# Mutational analysis of a nanobody against a YciI family protein

The nanobody covered a largely hydrophobic surface of a YciI family protein from Ohtaekwangia sp., formed by a helix face and the adjoining strand and loops. All structures and binding effects were computed rather than measured, and may be mistaken.

Target sequence: MFFLYKLIPPRPTFAQDMTDQERTIMQEHIVYWTNLINARTGVLFGPVFDPGGVWGLGILETDSLEAAENICREDPAVKTGLNTFQVMQMHIGQIRA

Starting nanobody: QVQLQESGGGLVQAGDSLRLSCAASGRTSRIVSSGWFRQAPGKEREFVAGINVFYKFKHYADFVKGRFTISRDNVKNTVYLQMNSLKPEDTAVYYCAARRSLLVSDDPEDYDYWGQGTQVTVSS

Co-folded model of the target and the binder:
């Protein structure tokens, strides 16, 4: 099953004005998702440059919604309370090779 | 499809400063993190510093000890290495490298694109 993950920043300007502590958490977030990609649980991740503020995107392949939600709750960006998230089931219509 | 061009190398004396530049051209949107590596004669290529393109998280090898600073101008697609308090041990060819991952790596095998290198020579 595939899931869309939306990482919601604490403020619209977050990508531009992170504190040192916030930057440390987001570095751990990048490591977490890179490991998910290497394990093939993650399909892709990265920032979305929305005019209303940059937010984070992830795509997961897991066995259930509960498994996807557990992975997202363990993201350092979420676990520390810095960011919130949404998870929704999706289907990949097509992906390039 | 990504081309990297280093500049700013040269011959300097111990204690001097030098600034290296790495200009990227081509499909530069593929560059997600950048790094500097160096290779002295008879030695393996070693990591010097790296930077994430979007968040500009910076990483340095232990031997840098605050002497070097990496930075990036995203408008110019250019990465800089400011090298202060240079030592004869810093003599090497310095290579710019780039990869398609947000995670900076100290492993040269993780990098997708490489420049031709620029010589830095530090005399006593």
């Amino acid at each position: 099953m595939f899931f869309l993950y939306k990482l919601i920043p604490p403020r619209p300007t977050f990508a531009q004005d992170m504190t040192d502590q916030e930057r440390t958490i987001m570095q751990e977030h990048i490591v977490y998702w890179t490991n998910l990609i290497n394990a093939r649980t993650g399909v892709l991740f990265g920032p979305v440059f929305d005019p209303g503020g940059v937010w984070g995107l992830g795509i997961l392949e897991t066995d259930s919604l509960e498994a996807a939600e557990n992975i997202c709750r363990e993201d350092p960006a979420v676990k520390t309370g810095l960011n919130t998230f949404q998870v929704m089931q999706m289907h990949i219509g097509q992906i390039r090779a | 499809q990504v081309q990297l061009q280093e500049s700013g190398g040269g011959l300097v004396q111990a204690g001097d400063s030098l600034r290296l530049s790495c200009a990227a051209s081509g499909r530069t949107s593929r560059i997600v993190s950048s790094g500097w590596f160096r290779q002295a004669p008879g030695k393996e290529r070693e990591f010097v510093a790296g930077i994430n393109v979007f968040y500009k998280f910076k990483h340095y090898a232990d031997f840098v000890k605050g002497r070097f600073t990496i930075s990036r101008d995203n408008v110019k697609n250019t990465v800089y290495l400011q090298m202060n308090s240079l030592k004869p041990e810093d003599t090497a060819v310095y290579y710019c490298a780039a990869r398609r991952s947000l995670l900076v790596s100290d492993d040269p095998e993780d990098y997708d694109y490489w420049g031709q290198g620029t010589q830095v020579t530090v005399s006593s």

Numbering is sequential along each chain. In the starting binder's CDR2, F54 lay against target P47 and F49, and F57 against target R23, M26, Q27 and I30. Binder Y55 contacted target M18 and I30 and made a backbone hydrogen bond to R23. In CDR3, L102 met target I30 and F45, and L103 met target T34. Each candidate was compared with its parent, the best design at that point.

(1) For binding to the target, L102D was predicted to be detrimental. Leucine had bridged target I30 on the helix and F45 on the strand, whereas aspartate reached only I30. A short, charged side chain probably suited this nonpolar patch poorly.

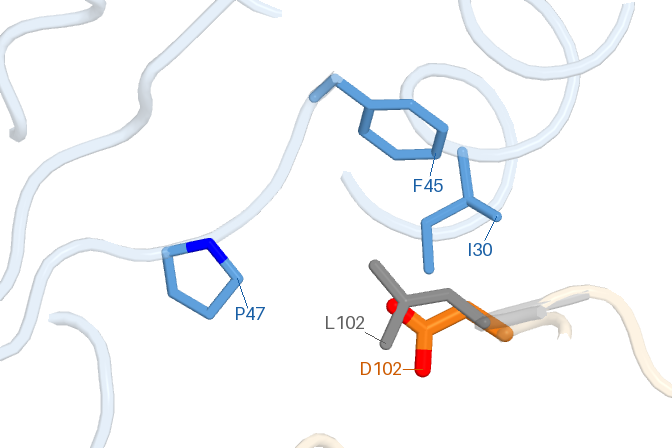
L102D, with the old side chain in gray, the new one in orange, and target I30, F45 and P47 in blue. Here and below, any dashes link polar atoms that lie close in one sampled model; the discussion ignores those that don't recur across predictions.

(2) The L102R mutation seemed to hurt predicted binding severely. No reliable pose emerged, so the fate of the contacts with target I30 and F45 was unknown. Both charges had now fared worse than leucine, suggesting a preference for a hydrophobic residue.

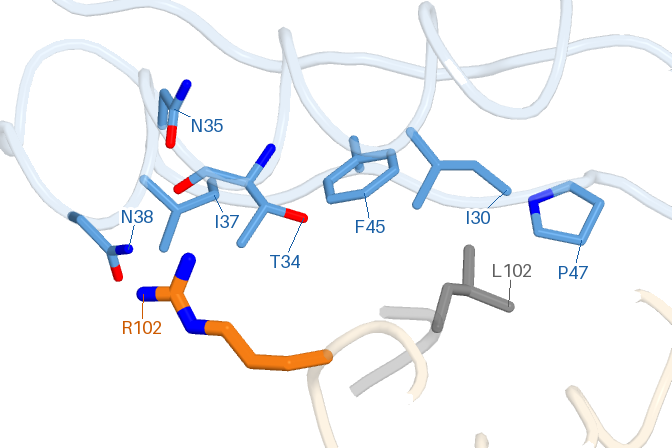
L102R laid onto the parent's pose, near target I30, T34, F45 and P47.

(3) With F54Y and Y55L in place, the binder was predicted to fall far behind the parent. The mutations added a hydroxyl to the ring facing target P47 and F49 and removed the ring beside target M18 and I30. The binder could not be placed with confidence, and neither mutation could be blamed individually.

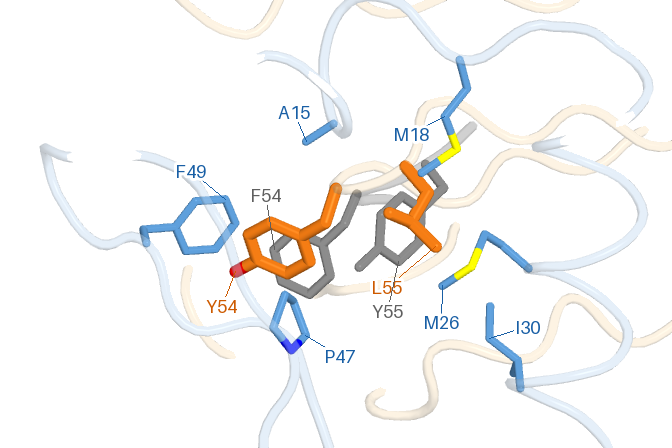
F54Y and Y55L with target M18, I30, P47 and F49.

(4) For predicted binding, V32A with Y55F was beneficial, and both were carried forward. Binder position 32, in CDR1, made no stable target contact before or after. F55 retained target M18 and the backbone hydrogen bond to R23, although it no longer rested on I30. Shedding a hydroxyl may have suited these nonpolar surroundings, but an indirect effect of V32A was also possible.

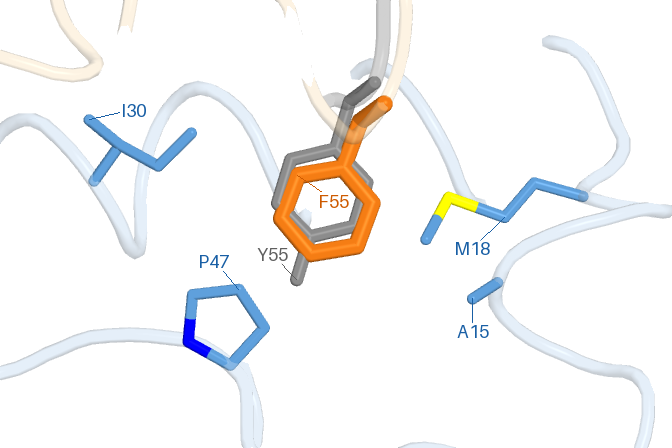
Y55F with target A15, M18, I30 and P47.

(5) The F55G and L103T pair appeared to hurt greatly in the prediction, leaving no dependable pose. Glycine removed the ring that had met target M18, while threonine offered target T34 less nonpolar surface than leucine. Either loss could have been responsible.

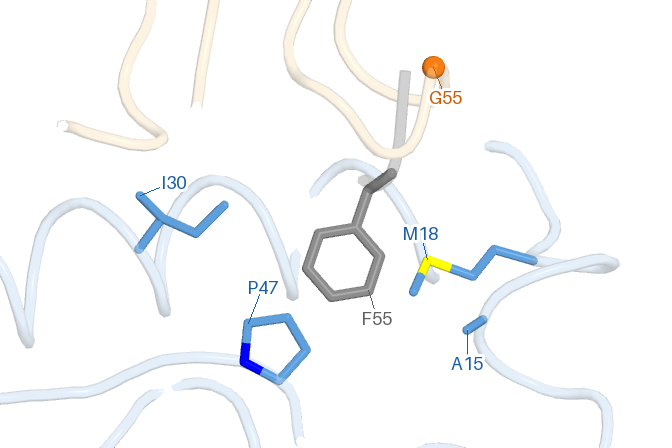
F55G laid onto the parent's pose, near target A15, M18, I30 and P47.

(6) With F57Y in place, the modelled binder underperformed the parent. Phenylalanine had contacted target M18, R23, M26, Q27 and I30, of which tyrosine kept only the polar R23 and Q27. The hydroxyl was probably hard to accommodate among the methionines and isoleucine.

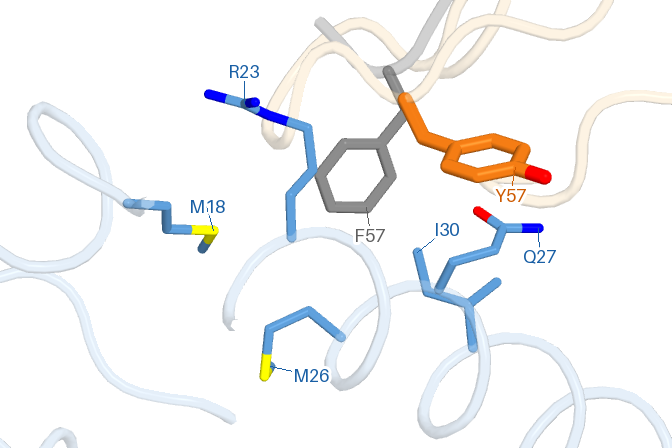
F57Y with target M18, R23, M26, Q27 and I30.

(7) F55V was computed to be detrimental to binding. Valine kept target M18 and the backbone hydrogen bond to R23, and added M26 and I30, but the pose shifted. Binder F54 exchanged target F49 for target V54, and binder F57 lost target M26 and I30. The smaller residue apparently gained its contacts at its neighbor's expense.

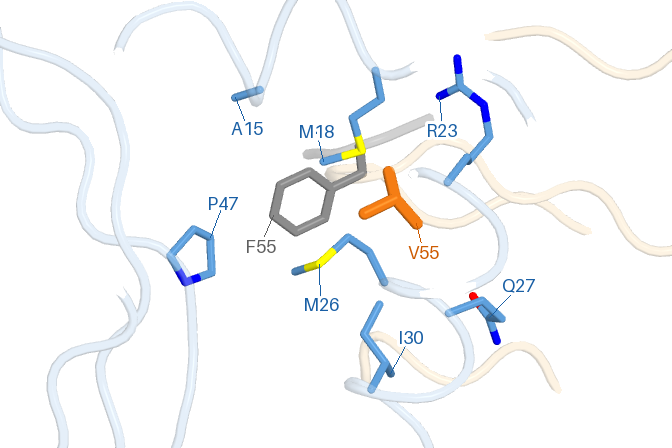
F55V with target M18, R23, M26 and I30.

(8) The L102V mutation seemed to weaken predicted binding sharply. Valine touched target I30 and F45 just as leucine had, so the contacts did not explain the result. Its shorter, β-branched shape may have filled the site less well.

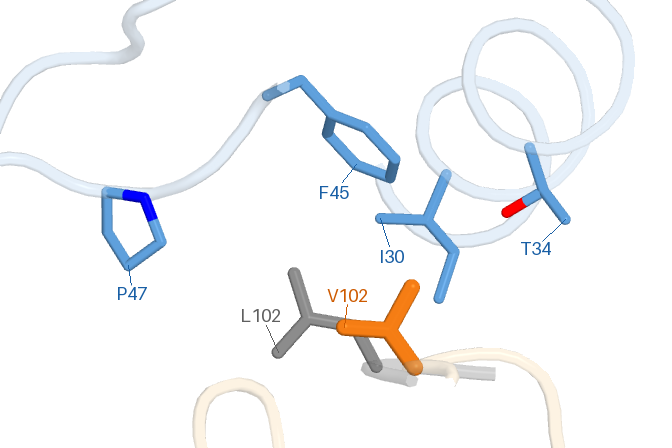
L102V with target I30, T34, F45 and P47.

(9) Carrying F57Q, the binder was expected to underperform the parent. Glutamine held only target Q27, giving up M18, R23, M26 and I30. Binder F54 gained target A15 and V54, but this apparently did not offset replacing a broad nonpolar ring with a flexible amide.

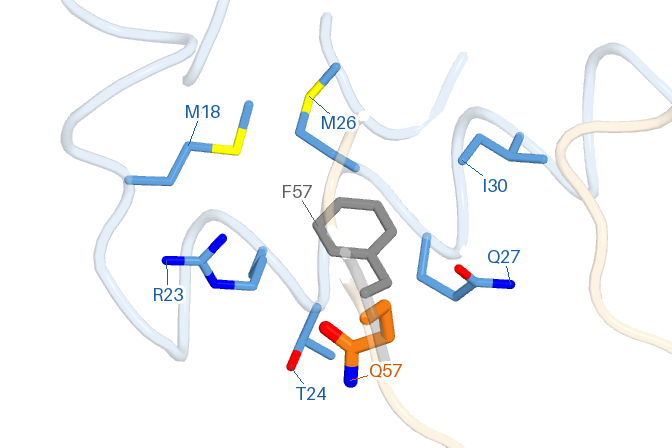
F57Q with target M18, R23, M26, Q27 and I30.

(10) For predicted binding, F57W was neutral, and the parent was retained. Tryptophan covered the same target residues as phenylalanine, consistent with a site suited to hydrophobic rings. Elsewhere, binder L103 gained target V31, while F55 lost its backbone hydrogen bond to target R23 and L102 lost target F45. These changes may have cancelled out.

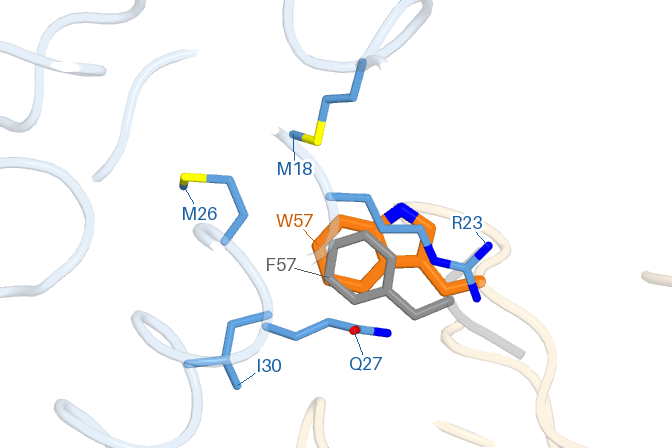
F57W with target M18, R23, M26, Q27 and I30.

(11) The F57K mutation appeared to hurt modelled binding. Lysine merely grazed target T24 and Q27, leaving the patch that the ring had covered, probably because burying a charge there was costly. Binder L102 also lost target F45. New contacts from F54 to target A15 and V54, and from F55 to target M26, did not compensate.

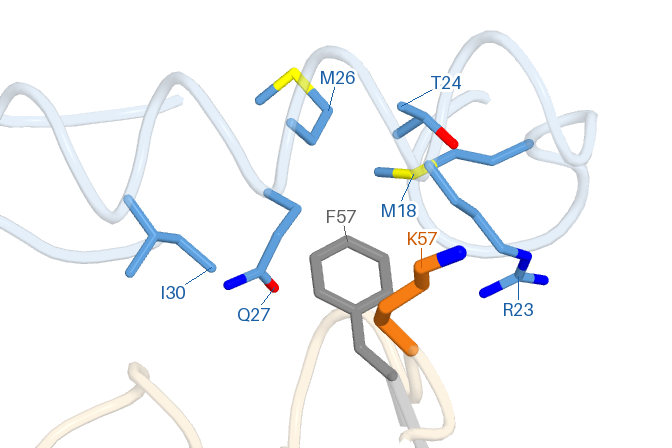
F57K with target M18, R23, T24, M26, Q27 and I30.

(12) With F55W and L102V in place, the binder was predicted to trail the parent. Tryptophan lay on target I30 and P47, losing M18 and the backbone hydrogen bond to R23, while valine kept target I30 and F45. The setback was smaller than with L102V alone, so it did not show that F55W itself was harmful.

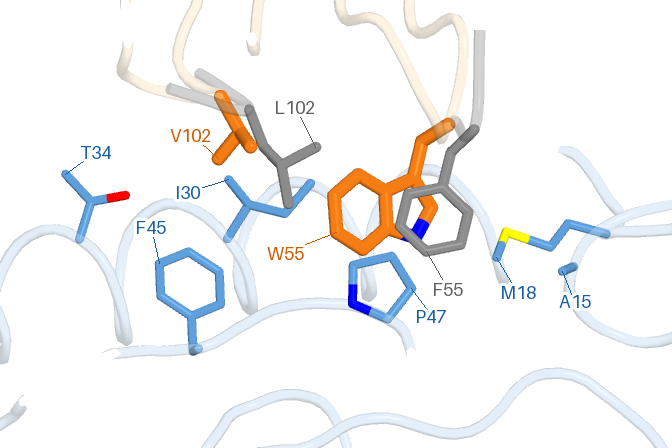
F55W and L102V with target M18, I30, F45 and P47.

(13) For binding to the target, N52D was predicted to be beneficial, and this candidate became the parent. The CDR2 asparagine had only brushed target I30, and aspartate made no persistent contact. Nearby, however, binder F54 gained target A15 and V54, and F55 gained target M26. The effect was probably indirect, perhaps through the loop conformation that presented these rings.

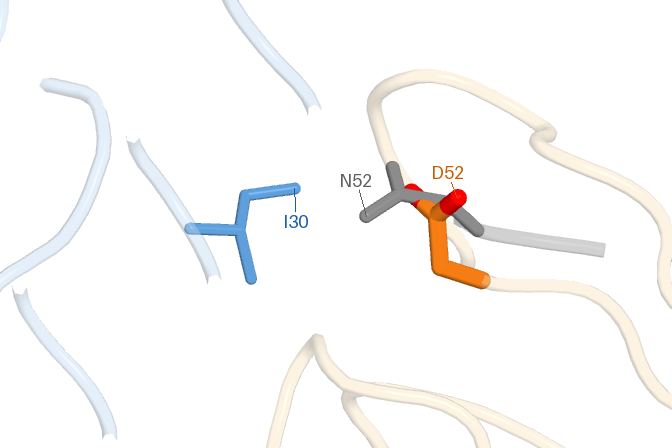
N52D with target I30.

(14) Together, F57K and L103K seemed to hurt computed binding badly, and no pose could be trusted. Binder F57 had covered target R23, M26, Q27 and I30, and L103 had met target I30 and T34. Lysines were probably ill suited to this helix face, although L103K was never examined alone.

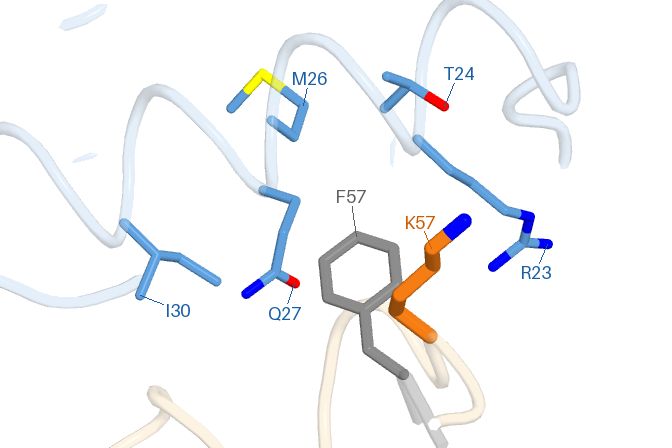
F57K with target R23, T24, M26, Q27 and I30.

(15) With R30L in place, the binder roughly matched the parent in the prediction, and the mutation was not kept. Binder R30, in CDR1, had sat near the like charge of target R96, whereas leucine made no lasting contact. Binder R27 then approached R96, possibly replacing one repulsion with another.

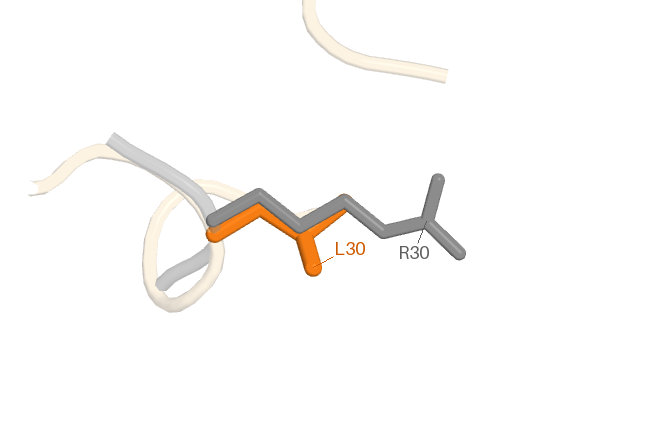
R30L, with no target residue near enough to be drawn.

(16) For predicted binding, R99A with V104I was neutral, and neither was adopted. These CDR3 positions had no stable target contact before or after mutation, which was consistent with the lack of effect.

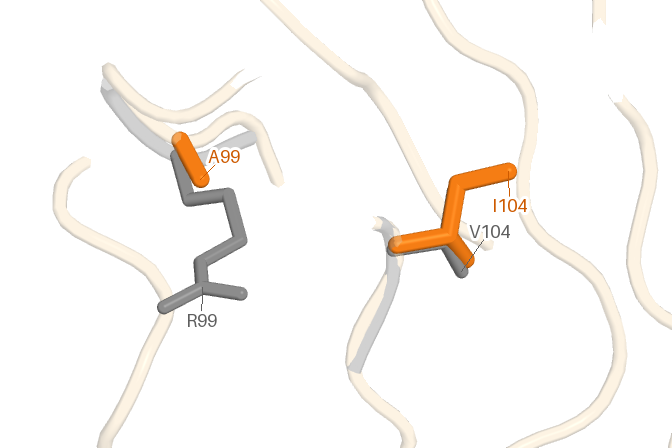
R99A and V104I, with no target residue near enough to be drawn.

(17) The K56I mutation seemed to do great harm to predicted binding. The CDR2 lysine had only skimmed target R23, whereas isoleucine settled against target M18, M26, Q27 and I30 and made a backbone hydrogen bond to Q27. The pose moved, with binder F54 losing target A15 and V54, and F55 losing target M18. The new hydrophobic residue probably competed for the surface used by the neighboring rings.

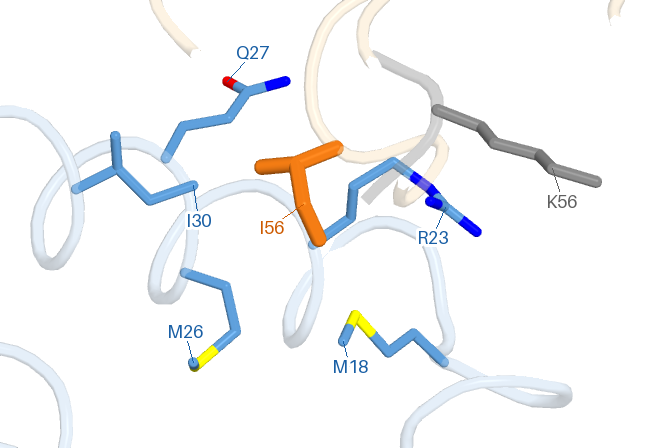
K56I with the parent laid onto the new pose, near target M18, R23, M26, Q27 and I30.

The best design overall was candidate 13, carrying V32A, N52D and Y55F. It was predicted to bind far better than the starting nanobody, with moderate confidence in the modelled interface.

Final nanobody: QVQLQESGGGLVQAGDSLRLSCAASGRTSRIASSGWFRQAPGKEREFVAGIDVFFKFKHYADFVKGRFTISRDNVKNTVYLQMNSLKPEDTAVYYCAARRSLLVSDDPEDYDYWGQGTQVTVSS

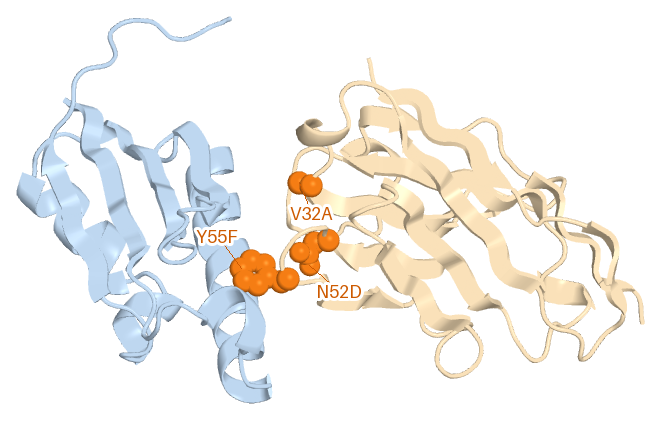
The final complex, with the target in pale blue, the binder in pale orange, and the side chains changed by V32A, N52D and Y55F as orange spheres.

Overall, the predictions favored an aromatic CDR2 supported by leucines in CDR3. Binder F54 covered target A15, P47, F49 and V54, while F55 covered target M18, M26 and I30 and made a backbone hydrogen bond to R23. Binder position 57 did best with phenylalanine or tryptophan against the target helix. Leucine was preferred at binder position 102, beside target I30, and was retained at 103, beside target I30 and T34. The evidence for binder positions 54 and 103 was weaker, because neither was mutated alone. Aspartate was favored at binder position 52 despite making no steady contact. The predictions argued against charge or valine at 102, valine at 55, tyrosine, glutamine or lysine at 57, and isoleucine at 56, where new contacts came at the cost of established ones.